Target, 4a-hydroxytetrahydrobiopterin dehydratase from Bacterioplanes sanyensis: MSDKLSDDAIQAALSTLPQWQQQMLQGVAALQKDFRFNDFASAMAFAQQVAKLADEHDHHPQLTITYGHVEVLWWSHDVNGISQRDVRLAELCEGL

Starting binder, a 123-residue nanobody (VHH): QVQLQESGGGLVQAGSSLRLACAATGSDDIILIMGWYRQAPGKQRGMVAIIKRGGATEYADSVKGRFTISRDNAKNTVYLQMNSLKPEDTATYYCHARALPLDPSDVLAVDYWGQGTQVTVSS

Backbone model:
């Protein structure tokens, strides 16, 4: 599914996604944000909310959980880059 | 199009309480964030309190402990309980909503603002 975004569309999306950035993951562009929390339990609880969101949309991020942090990476392997679905899920993360 | 309707403002004496309400209507969009901003004459509009769909809240330092934001997701309505009001709280209070269109082909969230409700706190 499968509209890989142009560079211009990615920049437009990033203008509405504060603290998200484009990051290269093994040559593939991804949307990345590091969410900060006061402790590991709060970070884990947020990661569980992201996991539920991902399951509901059948599209899953890379999550890295450390003390006080959850790094979230959205990308689409079927287009080898960032798609509309990645932007939508990044926006939905901002509502968690 | 999301439409925001504020209510609950008014003129009160210092130390009093007010409760603001704002309902988001007119669309099935997903309302990710709702909140209250305020602007006094000659000042920039500043965040007072926000609440996310998932329940997380954030408050301006000047209102912590006095104001409480809450949200009814079923009604897309946000409330601001304002206790121990001070003359410094005098401002126009604006409801804000950040909405994600229901159509998934519309990938960008949109910010909506109410017309504002006046809160005036006299000494």

The site was largely helical, spanning target Gln84 to the C-terminal Leu96, together with Ala13 and Thr16 near the N-terminus. The binder's CDR3 lay against target Arg88 and its neighbors, CDR1 against Glu91, Leu92 and Gly95, and CDR2 against the end of the chain. All structures and binding outcomes described here were computed, not measured. Residues are numbered sequentially along each chain, not by an antibody scheme. Every swap was made in the binder, and each mutant was compared with its parent, the best design up to that point.

Introduced together, Ile33Arg and Ala109Asn gave a much lower predicted affinity. Ile33 in CDR1 had only grazed target Glu94, and Ala109 in CDR3 target Glu91. The mutant could not be placed reliably, and such faint contacts did not explain the loss. The parent was kept.

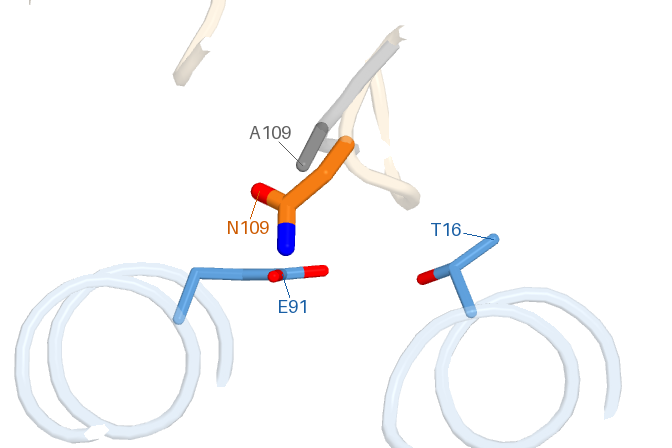
Ala109Asn overlaid on the parent's pose near target Thr16 and Glu91, with the old side chain gray, the new one orange and target residues blue. The close-ups each come from a single predicted structure, whose polar contacts are dashed; the description keeps to bonds found in a majority of the models.

Asp103Val with Pro104Ile was expected to weaken binding greatly. In CDR3, Pro104 had rested against target Arg88, which Asp103 just brushed. No dependable complex emerged, perhaps because the loop lost proline's rigidity or an acid near the arginine.

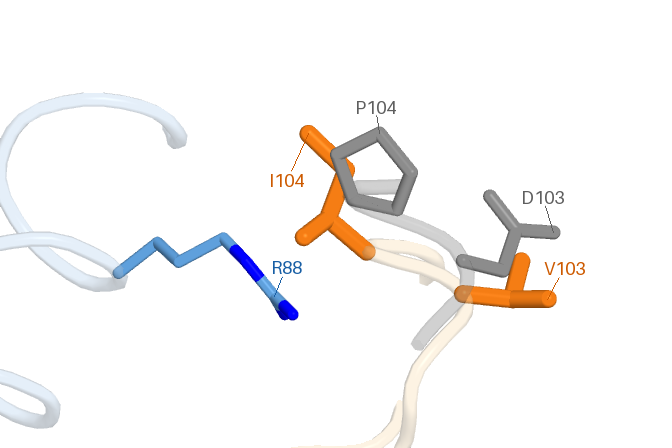
Pro104Ile and Asp103Val beside target Arg88.

The Gly54Asp mutant showed far poorer predicted binding, with no well-defined position on the target. Gly54 in CDR2 had formed a main-chain hydrogen bond with target Gly95. So close an approach may have left no room for a charged carboxylate.

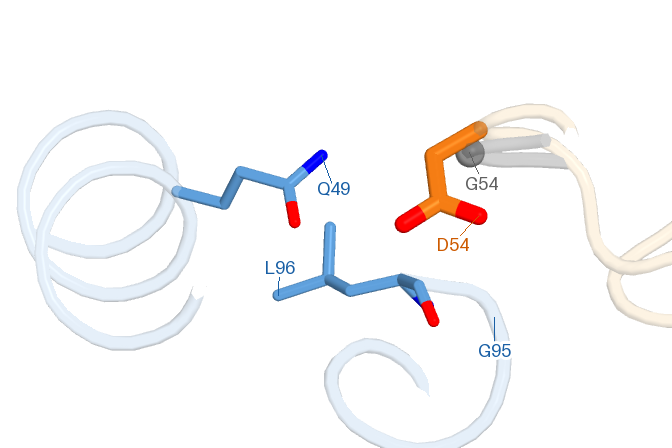
Gly54Asp overlaid on the parent's pose near target Gln49, Gly95 and Leu96.

For Ala56Ile, the computed verdict on binding was little change. Ala56 in CDR2 had skimmed target Leu96. Isoleucine also reached target Phe37, but both contacts were marginal, and the swap was not retained.

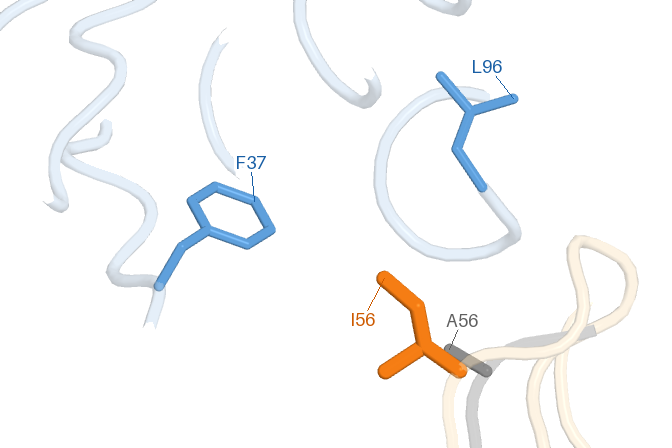
Ala56Ile with target Phe37 and Leu96.

Arg98Lys with Pro104Phe pushed predicted binding sharply downward, leaving the complex uncertain. Arg98 in CDR3 had formed a salt bridge with target Glu91 and a hydrogen bond to the backbone of target Thr16. Lysine keeps the charge but may not span both partners, although the loss of Pro104 from target Arg88 could equally have been responsible.

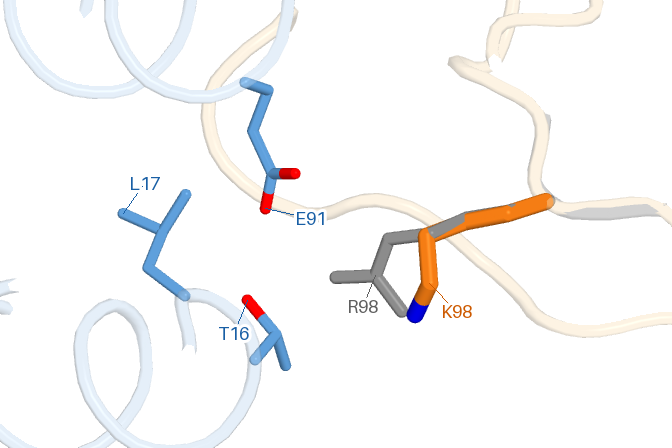
Arg98Lys overlaid on the parent's pose near target Thr16, Leu17 and Glu91.

Combined in the binder, Leu32Lys and Ser105Gly severely compromised modelled affinity. Leu32 in CDR1 had nestled against target Glu91, Leu92 and Gly95, while Ser105 in CDR3 hardly reached target Gln84. No trustworthy arrangement was found. A charge on this partly nonpolar patch or a looser CDR3 could have accounted for that.

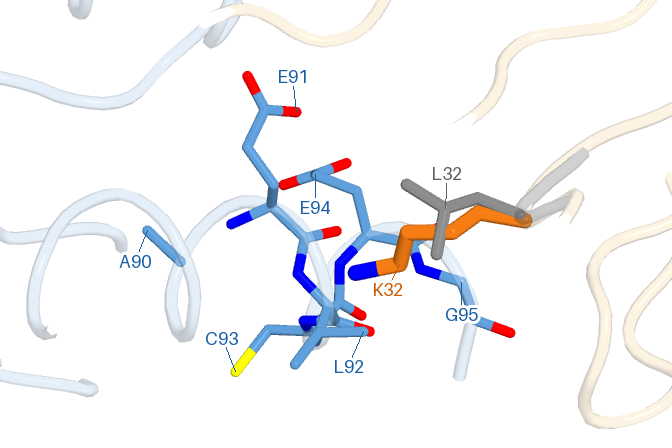
Leu32Lys overlaid on the parent's pose beside target Ala90 through Gly95.

Asp103Gly with Val107Met was predicted to weaken binding substantially. Val107 in CDR3 had sat against target Gln84 and Val87, and Asp103 at the fringe of target Arg88. Both replacements were more flexible, which may explain why the mutant had no settled binding mode.

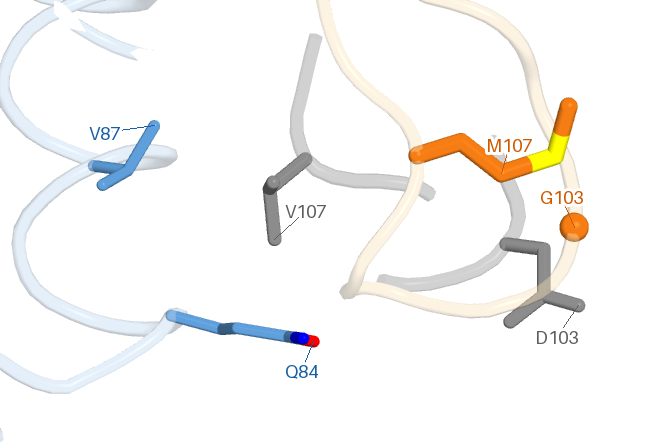
Val107Met and Asp103Gly, with target Gln84 and Val87.

The Lys52His mutant displayed much poorer computed binding and could not be positioned with confidence. Lys52 in CDR2 had lain along target Glu94, Gly95 and Leu96, donating a hydrogen bond to the Glu94 backbone. The shorter, mostly neutral histidine probably could not reproduce that reach and charge.

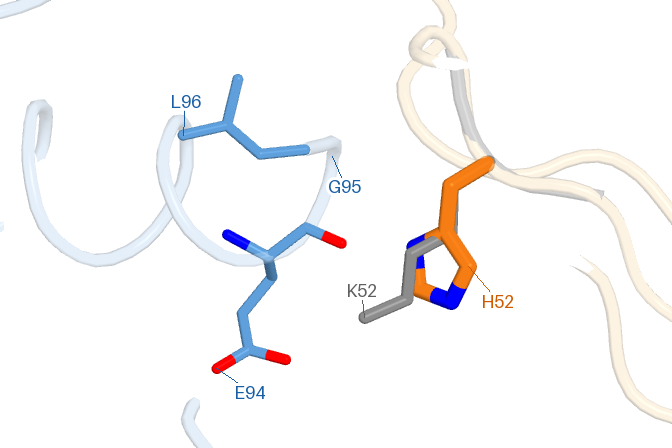
Lys52His overlaid on the parent's pose near target Glu94, Gly95 and Leu96.

For Leu108Gly with Ala109Gly, the predicted verdict was worsened binding. Leu108 had covered target Ala13, and Ala109 had lightly touched target Glu91. Consecutive glycines removed both side chains and presumably slackened CDR3, and the mutant's placement was unreliable.

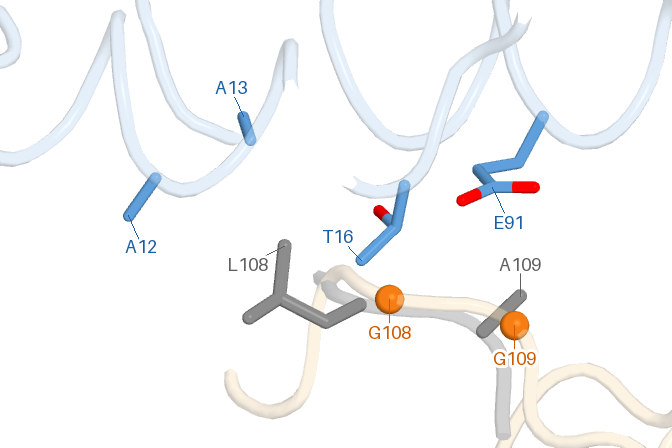
Leu108Gly and Ala109Gly with target Ala12, Ala13, Thr16 and Glu91.

Val107Tyr pushed predicted binding strongly upward. Tyrosine kept valine's contacts with target Gln84 and Val87 and extended to target Leu5 and Arg88, suggesting that the broad ring filled space valine had left open. Binder Ala109 now packed against target Glu91, while Pro104 eased away from target Arg88. This mutant became the parent.

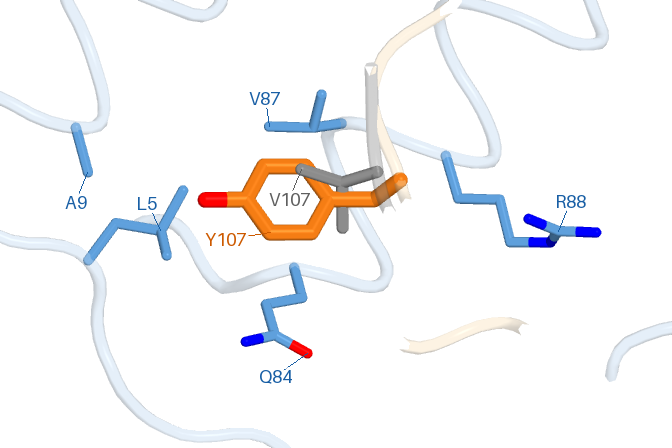
Val107Tyr among target Leu5, Ala9, Gln84, Val87 and Arg88.

Introduced into this parent, Leu100Ala and Leu108Ser greatly reduced predicted affinity. Leu100 in CDR3 had lain across target Arg88, Glu91 and Leu92, and Leu108 against target Ala13. Shortening both probably stripped away too much nonpolar surface, and no convincing complex remained.

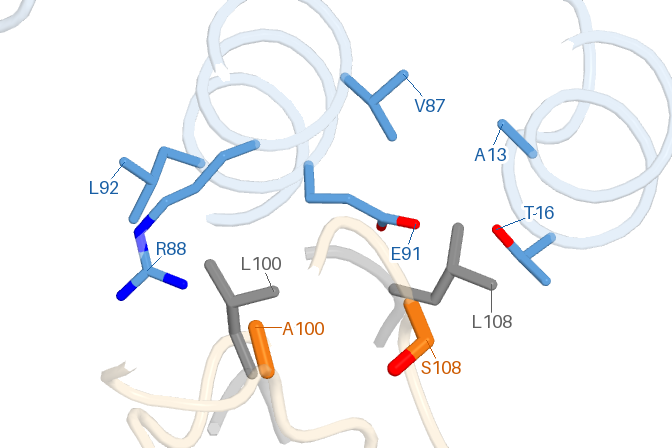
Leu100Ala and Leu108Ser overlaid on the parent's pose near target Ala13, Thr16, Arg88, Glu91 and Leu92.

Leu32Phe with Tyr107Glu was expected to weaken binding drastically, and the model gave no clear placement. Phenylalanine added bulk against target Glu91, Leu92 and Gly95, while glutamate put a charge where the tyrosine ring had met target Leu5 and Val87. The latter seemed the likelier cause, though the swaps were not separated.

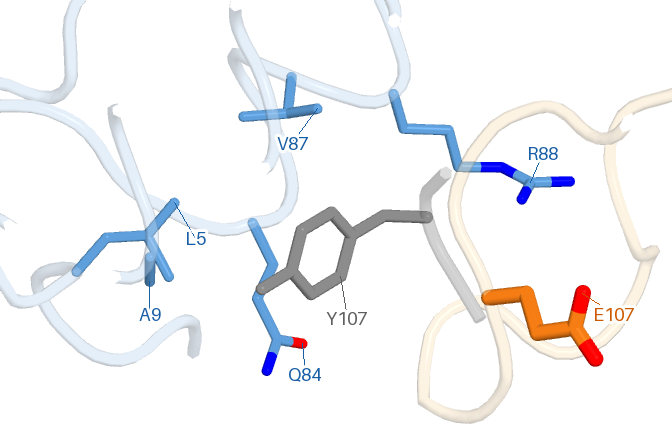
Tyr107Glu overlaid on the parent's pose among target Leu5, Ala9, Gln84, Val87 and Arg88.

The Pro101Ser and Ala109Gly double mutant showed far poorer modelled binding. In the parent, the backbone of Pro101 hydrogen-bonded to target Arg88, and that of Ala109 to target Glu91. Both new residues could in principle make these bonds, so the uncertain complex may have reflected a more mobile CDR3.

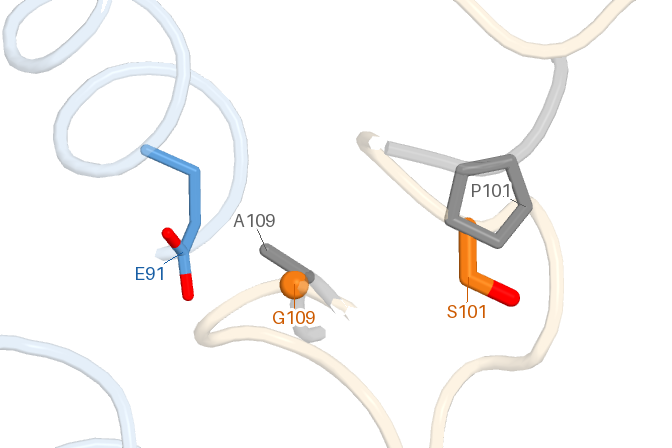
Ala109Gly and Pro101Ser overlaid on the parent's pose, with target Glu91.

For Pro101Val alone, the computed verdict was much worse binding, without a credible bound structure. Since Pro101 had engaged target Arg88 through its backbone, its ring probably served to hold the loop in shape, which valine could not do.

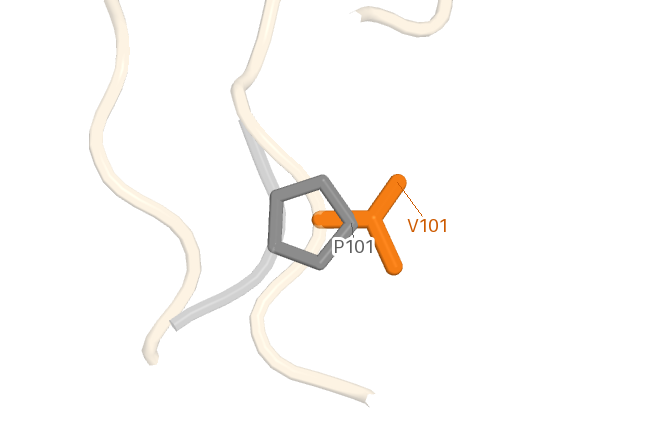
Pro101Val overlaid on the parent's pose, with no target residue close enough to be drawn.

Ala109Lys drove predicted binding steeply downward. Ala109 had fitted closely against target Glu91 and bonded to it through the main chain. Despite its complementary charge, lysine yielded no dependable fit, possibly because it was too large for the space.

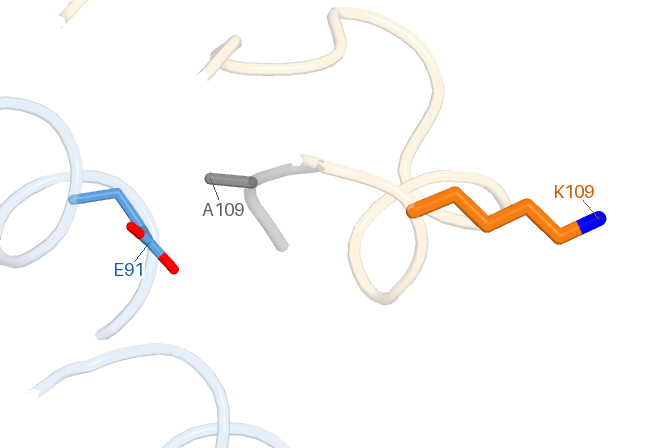
Ala109Lys overlaid on the parent's pose beside target Glu91.

Introduced alone, Leu32Tyr left predicted affinity roughly conserved. Tyrosine kept leucine's contacts, reached target Glu94 and hydrogen-bonded to target Glu91. Binder Ile33 and Pro104 also gained packing, against target Glu94 and Arg88 respectively. However, the backbone bonds from binder Leu102 to target Arg88 and from Ala109 to target Glu91 disappeared. Gains and losses apparently cancelled, and leucine was kept.

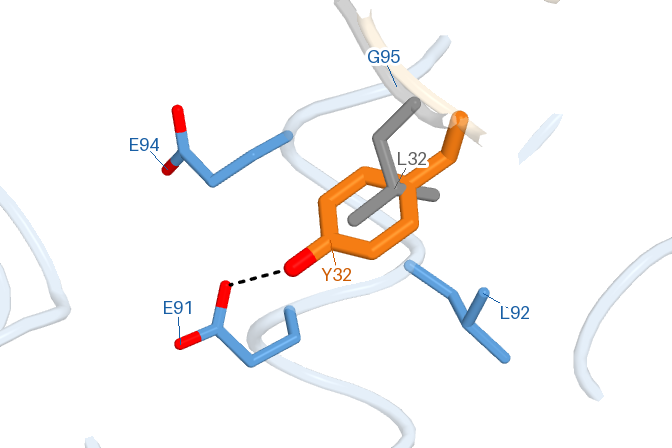
Leu32Tyr with target Glu91, Leu92, Glu94 and Gly95.

Ala56Arg with Asp106Ile was predicted to strengthen binding. Where alanine had only skimmed target Leu96, arginine hydrogen-bonded to that residue's backbone and lay against target Phe37, a plausible use of its long chain and polar tip. In CDR3, Asp106 had made only slight contact with target Arg88 in this parent, whereas Ile106 formed a backbone hydrogen bond to it. Binder Lys52 lost its packing against target Glu94. Either swap could have supplied the gain, and both were carried forward.

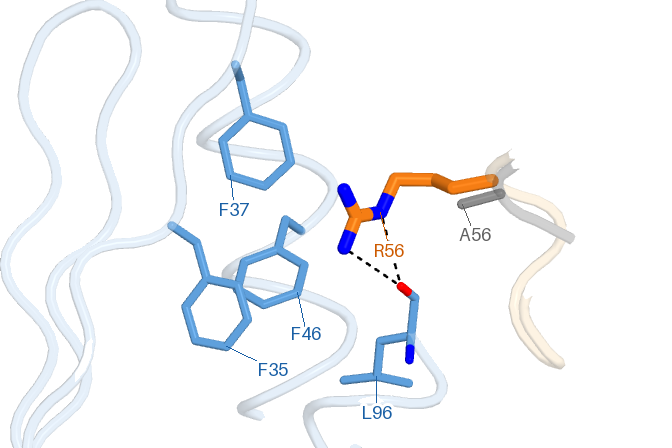
Ala56Arg with target Phe35, Phe37, Phe46 and Leu96.

The Arg53Lys and Gly54Ala double mutant showed better predicted binding. Both CDR2 positions kept their main-chain hydrogen bonds with target Gly95, and lysine packed against it as arginine had. The new methyl of Ala54 met target Leu96, suggesting room for a small nonpolar group where aspartate had fared badly. Binder Ile33 and Lys52 also gained packing against target Glu94. The contribution of each swap was unresolved, and both were retained.

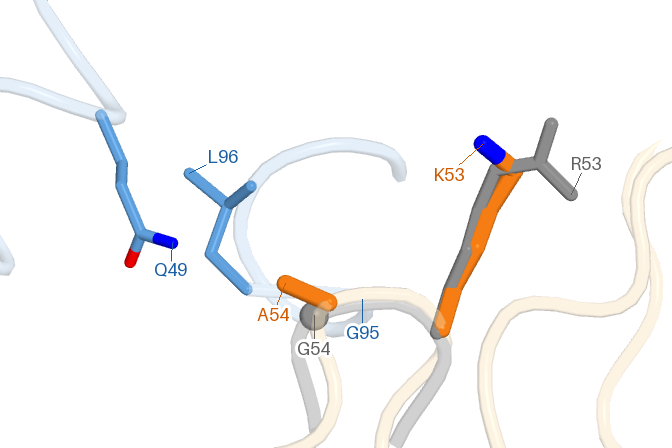
Gly54Ala and Arg53Lys with target Gln49, Gly95 and Leu96.

The best design overall carried Arg53Lys, Gly54Ala, Ala56Arg, Asp106Ile and Val107Tyr. It had a confidently modelled interface and was predicted to bind far better than the starting nanobody.

Final sequence: QVQLQESGGGLVQAGSSLRLACAATGSDDIILIMGWYRQAPGKQRGMVAIIKKAGRTEYADSVKGRFTISRDNAKNTVYLQMNSLKPEDTATYYCHARALPLDPSIYLAVDYWGQGTQVTVSS

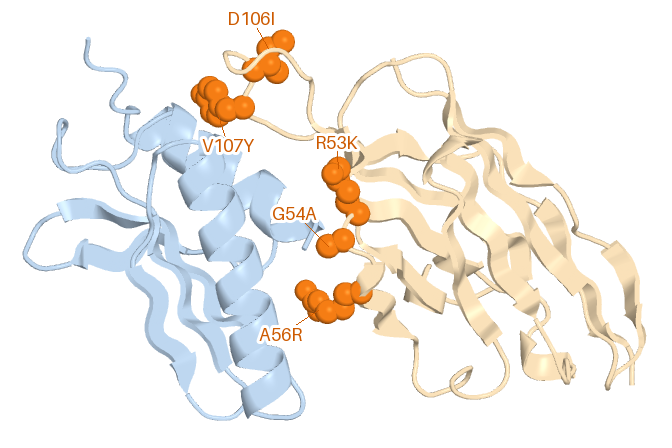
The final complex, with the target pale blue, the binder pale orange and side chains that differ from the start as orange spheres.

Taken together, the predictions favored a firm CDR3 whose backbone bonded to target Arg88 and Glu91, with proline at binder position 101 and alanine at 109. The clearest gain came from an aromatic side chain, Tyr107, reaching target Leu5 and Val87. Around the target's C-terminus, they favored Lys52 and a small residue at 54, with backbone pairing to target Gly95. Lys53, Arg56 and Ile106 were supported only as members of pairs, as were the original Arg98, Leu100, Asp103, Pro104 and Leu108. Binder position 32 accepted leucine or tyrosine. The predictions disfavored aspartate at 54, histidine at 52, valine at 101 and lysine at 109, and, less certainly, added glycines in CDR3, shortened leucines and a charge at 32 or 107.